A minibinder for a Sphingomonas PilZ domain-containing protein

The target was a PilZ domain-containing protein from Sphingomonas, and the chain used here may be one domain of it. The binding site lay across several strands and their adjoining loops, and the binder was an 83-residue miniprotein. All structures and effects described here were computed, and none rests on a binding measurement.

Target sequence: MPTSVMNVRPQARRKIFQLGELCLGDRSLRVHLLDVSEGGARLHCPTVLSVGTAVTLRWQQENWRAVVVWAGSNKCGVRFIAPLAHSSIEALTAPL

Starting binder sequence: LREEAKEFLQTFIKNQDYYDSESYQVASAVMMIYQTAKKGKKPVVSKKTIKFMKKVKKKLKKKGDKPHQELYKALKKVLKKLQ

Structure prediction before any mutation:
Amino acid sequence: MPTSVMNVRPQARRKIFQLGELCLGDRSLRVHLLDVSEGGARLHCPTVLSVGTAVTLRWQQENWRAVVVWAGSNKCGVRFIAPLAHSSIEALTAPL
Amino acid sequence: LREEAKEFLQTFIKNQDYYDSESYQVASAVMMIYQTAKKGKKPVVSKKTIKFMKKVKKKLKKKGDKPHQELYKALKKVLKKLQ
């Protein structure tokens, strides 16, 4: 259901906690994935990012290009350039 | 230790929007502990990390509301198993 997930991105479908890395040019920042959809993710990111910043979200062996669409002091939302594969969503949301 | 770490993470995820960035750092450490223990290996946690976890435990206790008290109790159990 990739298309329908993009339209409900602000809704927390499943809360998760995954250790990730956000790459910005030659910098990287440790982040936590708090929820995900095929179209985007909500992150804990203690560094305040500018809206519109192009980033790459890295998790395990995956790299996902994204753009920052909102940002606060501790959290931000990103929109993925291409929808995440269903298998990636399943891996990210697997039970503990 | 595996079960205590799992319980912490379940509590953390349930109430994640109540917690500050230092609590997120503790959750990262507990996730690594959990993943190591799940593989059947003994987690190695530095004295520096344990000290930081104890600092956050004290801060959680002071908050008084239910989400912070639940996480405090879960962190206390993890720390007890690390001693």

On the target, the strands contributed Leu19, Arg30, His32, Leu34, Arg42, His44 and Lys75 to the site. The loops supplied Lys15, Ile16, Phe17, Pro46, Asn74 and Leu96, the last residue of the chain. The binder faced this surface with its first two helices. Every mutation was made in the binder, and each mutant was built from and compared with the incumbent, the best design up to that point.

1. Lys14Tyr made predicted affinity decrease sharply. In helix 1 of the starting design, Lys14 formed a backbone hydrogen bond to the target's Lys15, whereas the mutant could not be placed on the target with confidence. Tyrosine has the same backbone groups as lysine, so that bond alone did not explain the loss. The bulky ring may have been hard to accommodate beside the target loop. The starting design remained the incumbent.

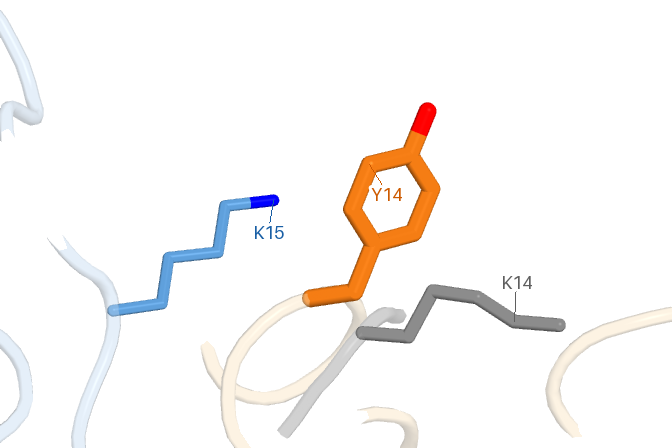
Lys14Tyr, laid onto the earlier pose beside the target's Lys15, with the old side chain gray, the new one orange and target residues blue. Throughout, dashed lines are the polar contacts of just the one model drawn; the description keeps to bonds found in a majority of the models.

2. Phe12Arg was predicted to be very harmful. Phe12, in helix 1, had rested against the target's Phe17, and with arginine in its place no reliable binding mode emerged. A charged guanidinium group is costly to remove from water, which probably made it a poor partner for this nonpolar contact. The mutation was discarded.

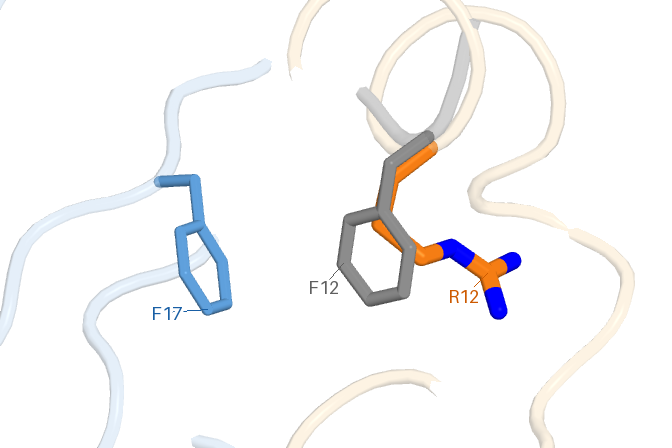
Phe12Arg, superimposed on the earlier pose, with the target's Phe17.

3. With Lys6Phe, computed binding went down steeply. Lys6, near the start of helix 1, had lain against the target's Leu96, as the hydrocarbon stem of a lysine can while its charged tip stays in water. The mutant's placement was uncertain, leaving no contacts to interpret. A rigid ring might seem a natural partner for leucine, but the position may have needed flexibility or a polar tip. Lysine was retained.

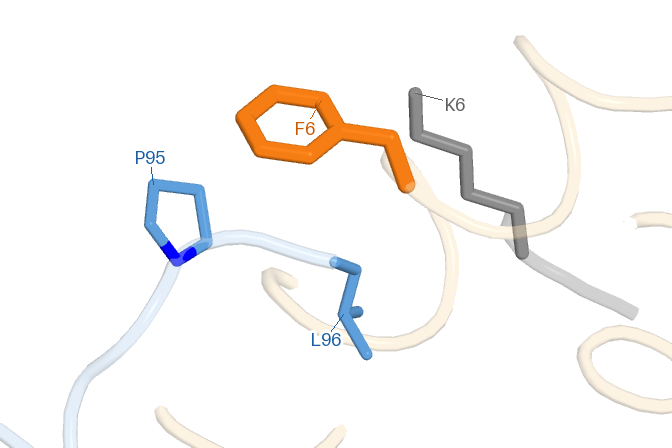
Lys6Phe, laid onto the earlier pose, with the target's Pro95 and Leu96.

4. Ala27Met + Lys38Glu was far inferior by the score. Both positions were in helix 2, where Ala27 had sat against the target's Phe17 and Lys38 had only grazed the target's Leu96. The mutant had no dependable docked arrangement. Methionine may have crowded a space suited to a methyl group, but the charge reversal at position 38 could also have been responsible. Neither mutation was kept.

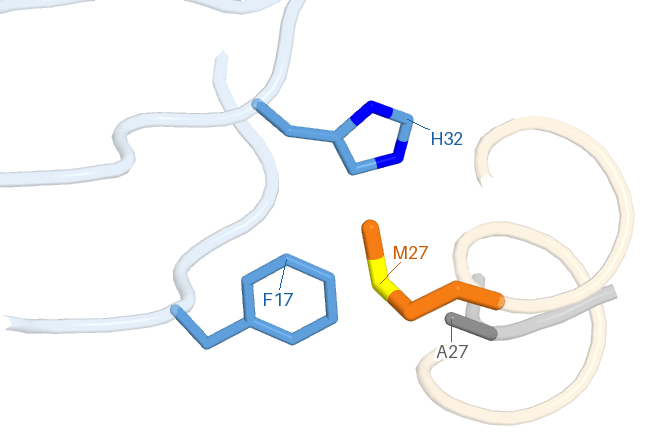
Ala27Met with the target's Phe17 and His32.

5. Ser28Glu increased predicted affinity. Ser28, in helix 2, had made a hydrogen bond to the target's His32. Glutamate preserved that bond, packed against the target's Leu19 and formed a salt bridge with the target's Arg30. The longer side chain apparently suited this part of the strand surface because it offered methylene groups to the leucine and carried a negative charge within reach of the arginine. This mutant became the incumbent.

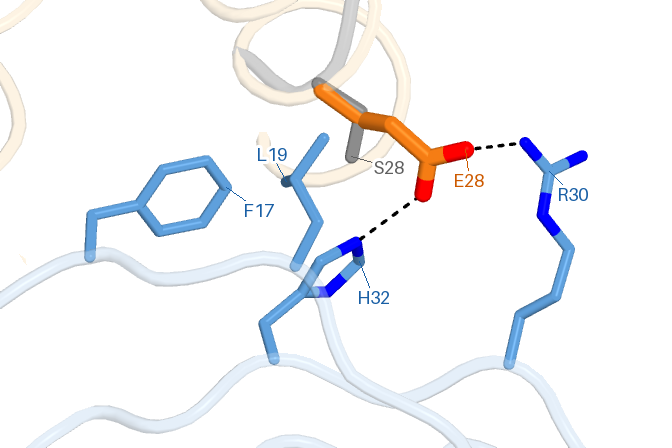
Ser28Glu among the target's Phe17, Leu19, Arg30 and His32.

6. Tyr34Leu was predicted to be strongly harmful. The binder's Tyr34, in helix 2, had packed against the target's Leu96. Its replacement made no persistent contact with the target, and the binder adopted a different pose. The reach and broad face of the ring may have helped to hold the original orientation, something that hydrophobic character alone did not achieve. Tyrosine stayed.

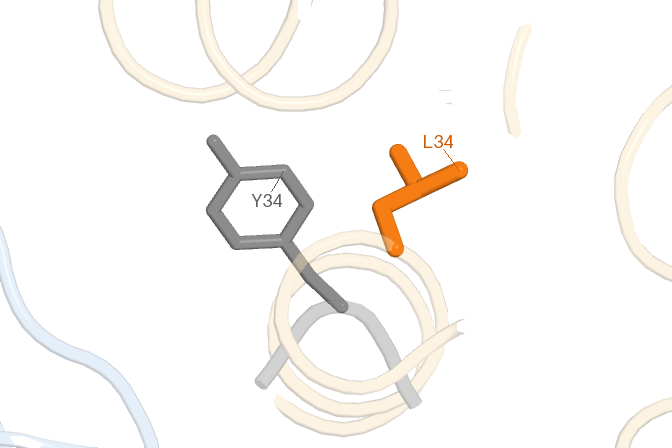
Tyr34Leu, with the old binder laid onto the new pose and no target residue close enough to be drawn.

7. Phe12Met + Lys14Glu left computed binding about where it was. Met12 only brushed the target's Phe17, and Glu14 only brushed the target's Lys15, without the earlier backbone hydrogen bond. The binder's Asp17 lost its salt bridge to the target's Lys75, and its Tyr24 drew away from the target's Phe17 and His32. In exchange, the binder's Lys6 and Gln16 gained hydrogen bonds to the target backbone at Leu96 and Leu34, respectively, and its Ser21 packed against the target's His44. These gains may have offset the losses. Evidently position 14 did not require a positive charge, at least in this pairing. The incumbent was unchanged.

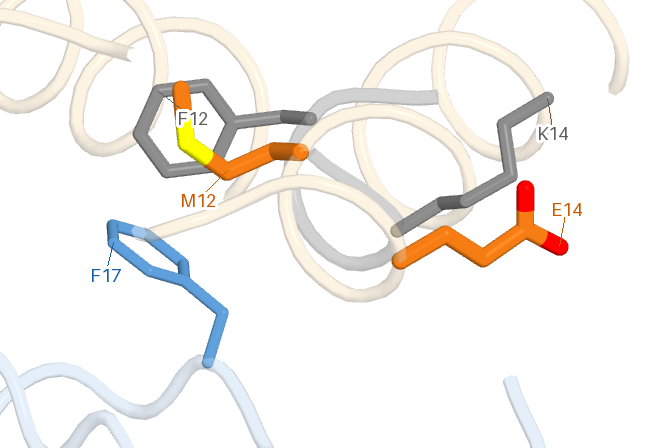
Phe12Met + Lys14Glu with the target's Phe17.

8. Under Tyr24Met + Tyr34Trp, predicted affinity decreased greatly. Tyr24, in helix 2, had spanned the target's Phe17, His32, Leu34 and His44, but methionine reached only Leu34 and His44. Trp34 still lay against the target's Leu96. The binder's Met31 lost touch with the target's Leu19, while its Gln16 gained a hydrogen bond to the backbone of the target's Leu34. The contacts pointed to the missing ring at position 24 as the likelier cause, although tryptophan was never tested alone. Both mutations were dropped.

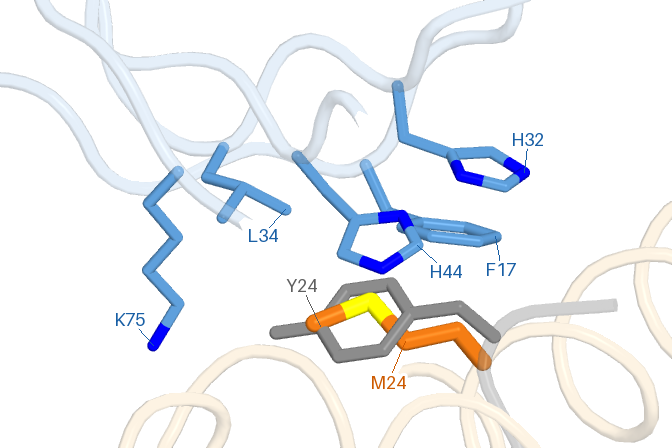
Tyr24Met with the target's Phe17, His32, Leu34, His44 and Lys75.

9. Lys6Met + Ile13Tyr sent computed binding far down. In helix 1, Ile13 had fitted against the target loop at Lys15, Ile16 and Phe17, and Lys6 against the target's Leu96. No trustworthy pose was found for the mutant. Tyrosine may have been too large for the loop, but position 6 also lost its charge, as it had in Lys6Phe, so the blame could not be assigned. The incumbent stood.

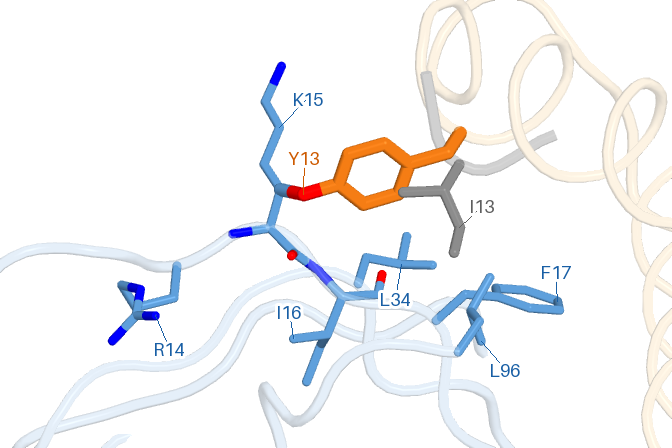
Ile13Tyr with the target's Arg14, Lys15, Ile16, Phe17, Leu34 and Leu96.

10. Asp17Ala was inferior by the score. Asp17, in helix 1, had formed salt bridges with the target's Arg42 and Lys75, whereas alanine made no lasting contact. The binder's Tyr24 also slipped from the target's Phe17 and His32. The carboxylate probably served to complement this basic patch. Since the Lys75 bridge and the same Tyr24 contacts had been lost without net cost in mutant 7, the bridge to Arg42 may have been the more important one. Aspartate was kept.

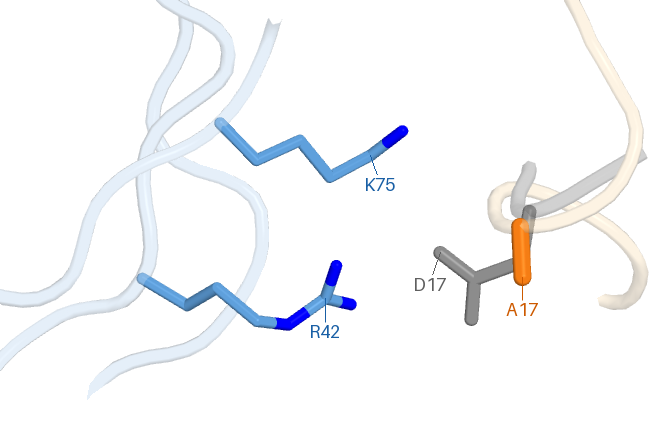
Asp17Ala opposite the target's Arg42 and Lys75.

11. Gln16Tyr + Glu28Ser was predicted to be harmless overall. Gln16, in helix 1, had packed against the target's Leu34 and hydrogen-bonded to the target's Arg42 and Ile16 backbone. Tyrosine instead lay against the target's Lys15 and Leu34 and bonded to the backbone of the latter, while the binder's Ile13 gained a backbone hydrogen bond to Lys15. Ser28 kept the bond to the target's His32 but gave up Leu19 and Arg30. Because glutamate had earlier outperformed serine, Tyr16 may have compensated for its removal, though it was not examined separately. The pair was not adopted.

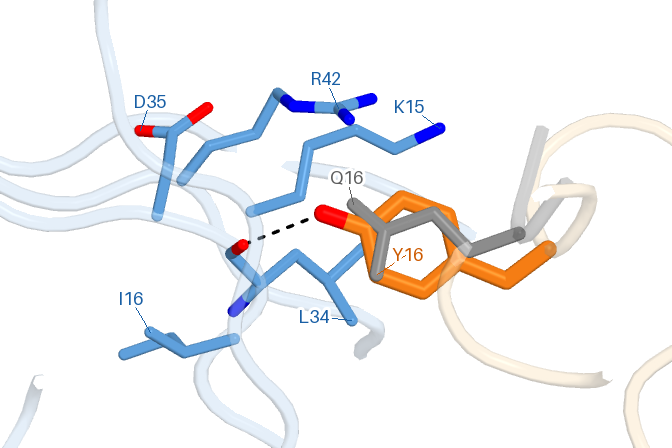
Gln16Tyr with the target's Lys15, Ile16, Leu34, Asp35 and Arg42.

12. Ile13Val + Ala27Ser caused a large decrease in predicted affinity. Val13 still touched the target's Phe17 and made a backbone hydrogen bond to Lys15, but it no longer packed against Lys15 or Ile16. Ser27 stayed against the target's Phe17. Elsewhere, the binder's Leu9, Asp17 and Met31 lost the target's Leu96, Lys75 and Phe17, respectively, and its Glu28 gained packing with the target's His32. Either a smaller residue against the loop or a hydroxyl beside the nonpolar ring could have loosened the fit. Neither mutation was carried forward.

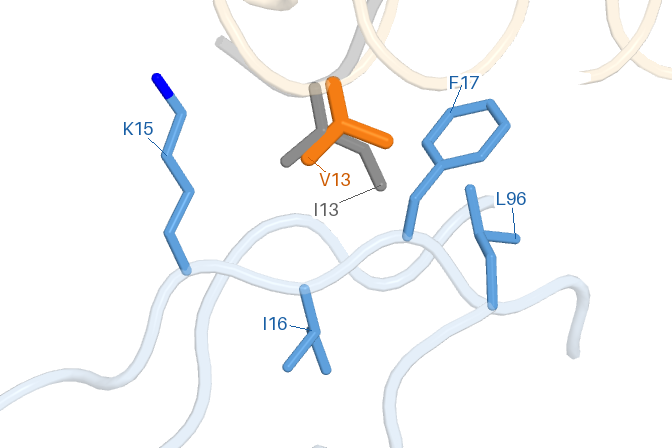
Ile13Val with the target's Lys15, Ile16, Phe17 and Leu96.

13. Lys6Arg + Ser21Asp was predicted to be helpful. Arg6 packed against the target's Leu96 much as lysine had. In helix 2, Asp21 maintained the hydrogen bond that serine had made to the target's His44 and added one to the target's Asn74. A carboxylate can accept hydrogen bonds through both oxygens, which offered a plausible explanation, although the two mutations had to share the credit. This mutant, which also carried Glu28, became the incumbent.

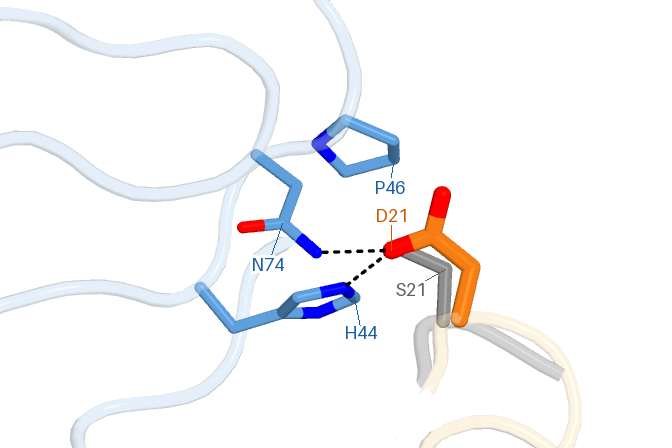
Ser21Asp with the target's His44, Pro46 and Asn74.

14. For Gln10Arg + Glu28Ser, computed binding went down markedly. Gln10, in helix 1, had scarcely reached the target's Leu96, and arginine found no stable partner. The pose shifted, and Ser28 held none of glutamate's contacts with the target's Leu19, Arg30 and His32. Serine had been workable in the starting design and in mutant 11, so its return was unlikely to be the whole explanation. Adding a positive charge while removing a negative one may have been unfavorable against this basic site. Both mutations were rejected.

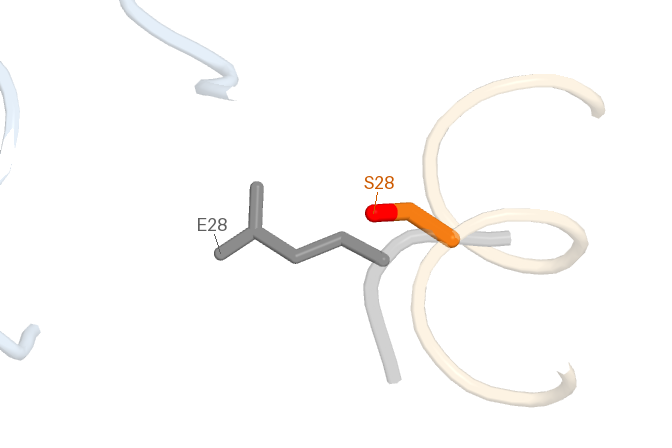
Glu28Ser, with the old binder laid onto the new pose and no target residue near enough to appear.

15. Phe12Val made little difference to predicted affinity. Valine still packed against the target's Phe17, and the binder's Leu9 now joined it there. The binder's Gln16 gained a hydrogen bond to the backbone of the target's Leu34, and packing against the target's His32 passed from the binder's Tyr24 to its Glu28. Together with the methionine and arginine mutants, this suggested that position 12 needed a nonpolar side chain but not necessarily a ring. The incumbent kept Phe12.

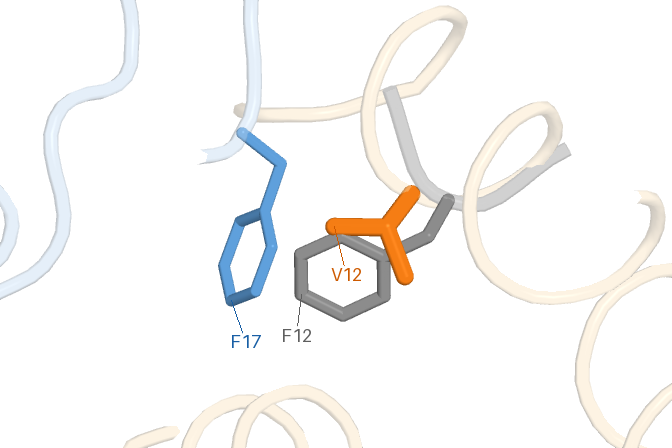
Phe12Val beside the target's Phe17.

16. Leu9Asn was predicted to be harmful. Leu9, in helix 1, had packed against the target's Leu96, which asparagine hardly touched. The binder's Met31 exchanged its contact with the target's Leu19 for one with Leu96. A polar amide was presumably a poor substitute in a leucine-to-leucine contact, and asparagine is also less favorable in a helix. Leucine was retained.

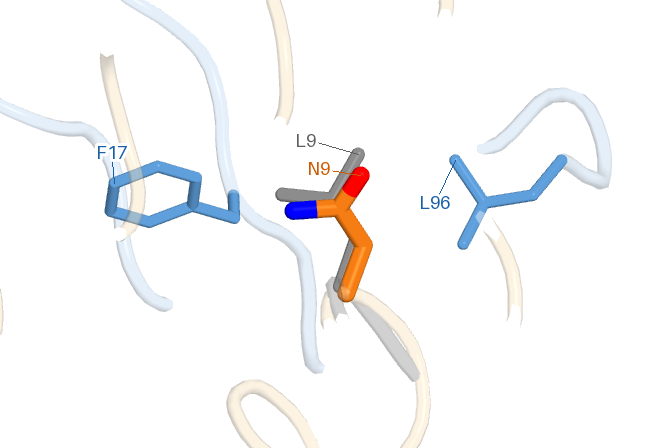
Leu9Asn with the target's Phe17 and Leu96.

17. Arg6Lys + Asp21Asn was about level with the incumbent by the score. Lys6 lay against the target's Leu96 as arginine had, and Asn21 kept the hydrogen bond to the target's His44 but not the one to Asn74. This result qualified the reading of mutant 13, since arginine, the negative charge and the Asn74 bond could all be given up at little predicted cost. A polar group reaching farther than serine's may have been what mattered at position 21. Arg6 and Asp21 stayed in the incumbent.

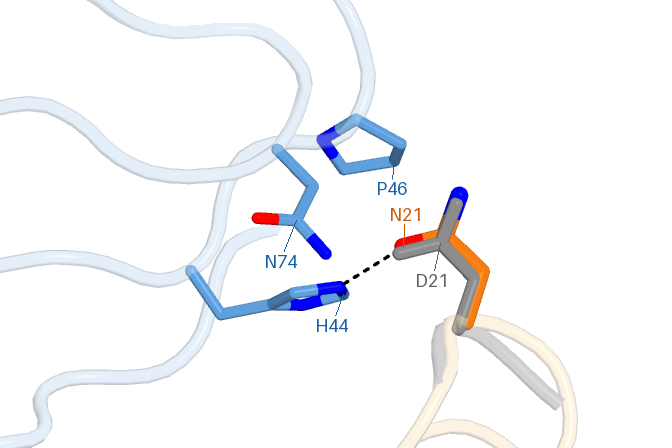
Asp21Asn with the target's His44, Pro46 and Asn74.

18. Gln10Met was predicted to be harmless. Methionine packed against the target's Leu96, which glutamine had only skimmed, yet the added contact brought no clear benefit. That leucine was already met by the binder's Arg6, Leu9 and Tyr34, so further coverage may have had little to offer. The incumbent was not replaced.

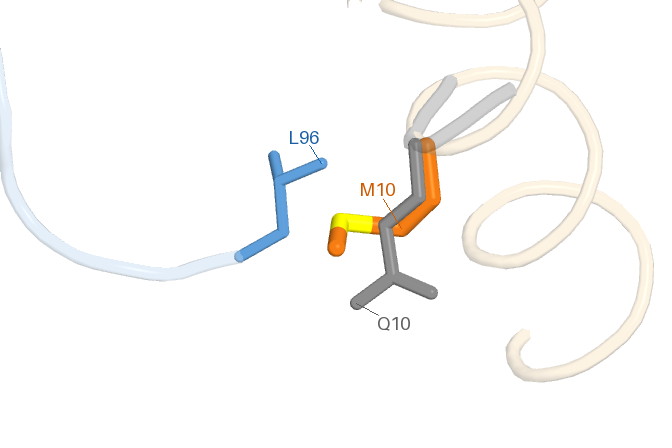
Gln10Met beside the target's Leu96.

The best design was mutant 13, which differed from the start by Lys6Arg + Ser21Asp + Ser28Glu. It was far superior to the starting design by the score, and its interface was predicted with confidence.

Final binder sequence: LREEAREFLQTFIKNQDYYDDESYQVAEAVMMIYQTAKKGKKPVVSKKTIKFMKKVKKKLKKKGDKPHQELYKALKKVLKKLQ

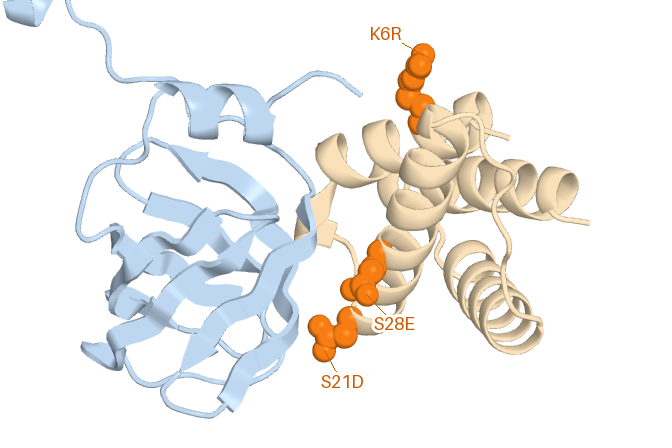
The final complex, with the target pale blue, the binder pale orange and the side chains that differ from the start shown as orange spheres.

The predictions favored a binder that enclosed the target's Phe17 in closely fitted, largely nonpolar side chains. The binder's Phe12, Ile13, Tyr24, Ala27 and Met31 did this work. Position 12 accepted valine or methionine but not arginine. Isoleucine at 13, the broad tyrosine ring at 24 and the small alanine at 27 appeared best left alone, although they were changed only in double mutants and Met31 was never varied. Around the target's Leu96, the predictions favored leucine at binder position 9, tyrosine at 34 and a long basic residue at 6, while extra packing from position 10 added little.

For the polar part of the site, they favored acidic binder residues facing basic target residues, with Asp17 opposite Arg42 and Lys75, and Glu28 reaching Arg30 while bonding to His32. Aspartate or asparagine at binder position 21 suited the target's His44, and position 16 could hold glutamine or possibly tyrosine against the target's Leu34. They disfavored new aromatic rings at binder positions 6 and 14, a positive charge at 12, a polar amide at 9, leucine at 34 and removal of the carboxylate at 17.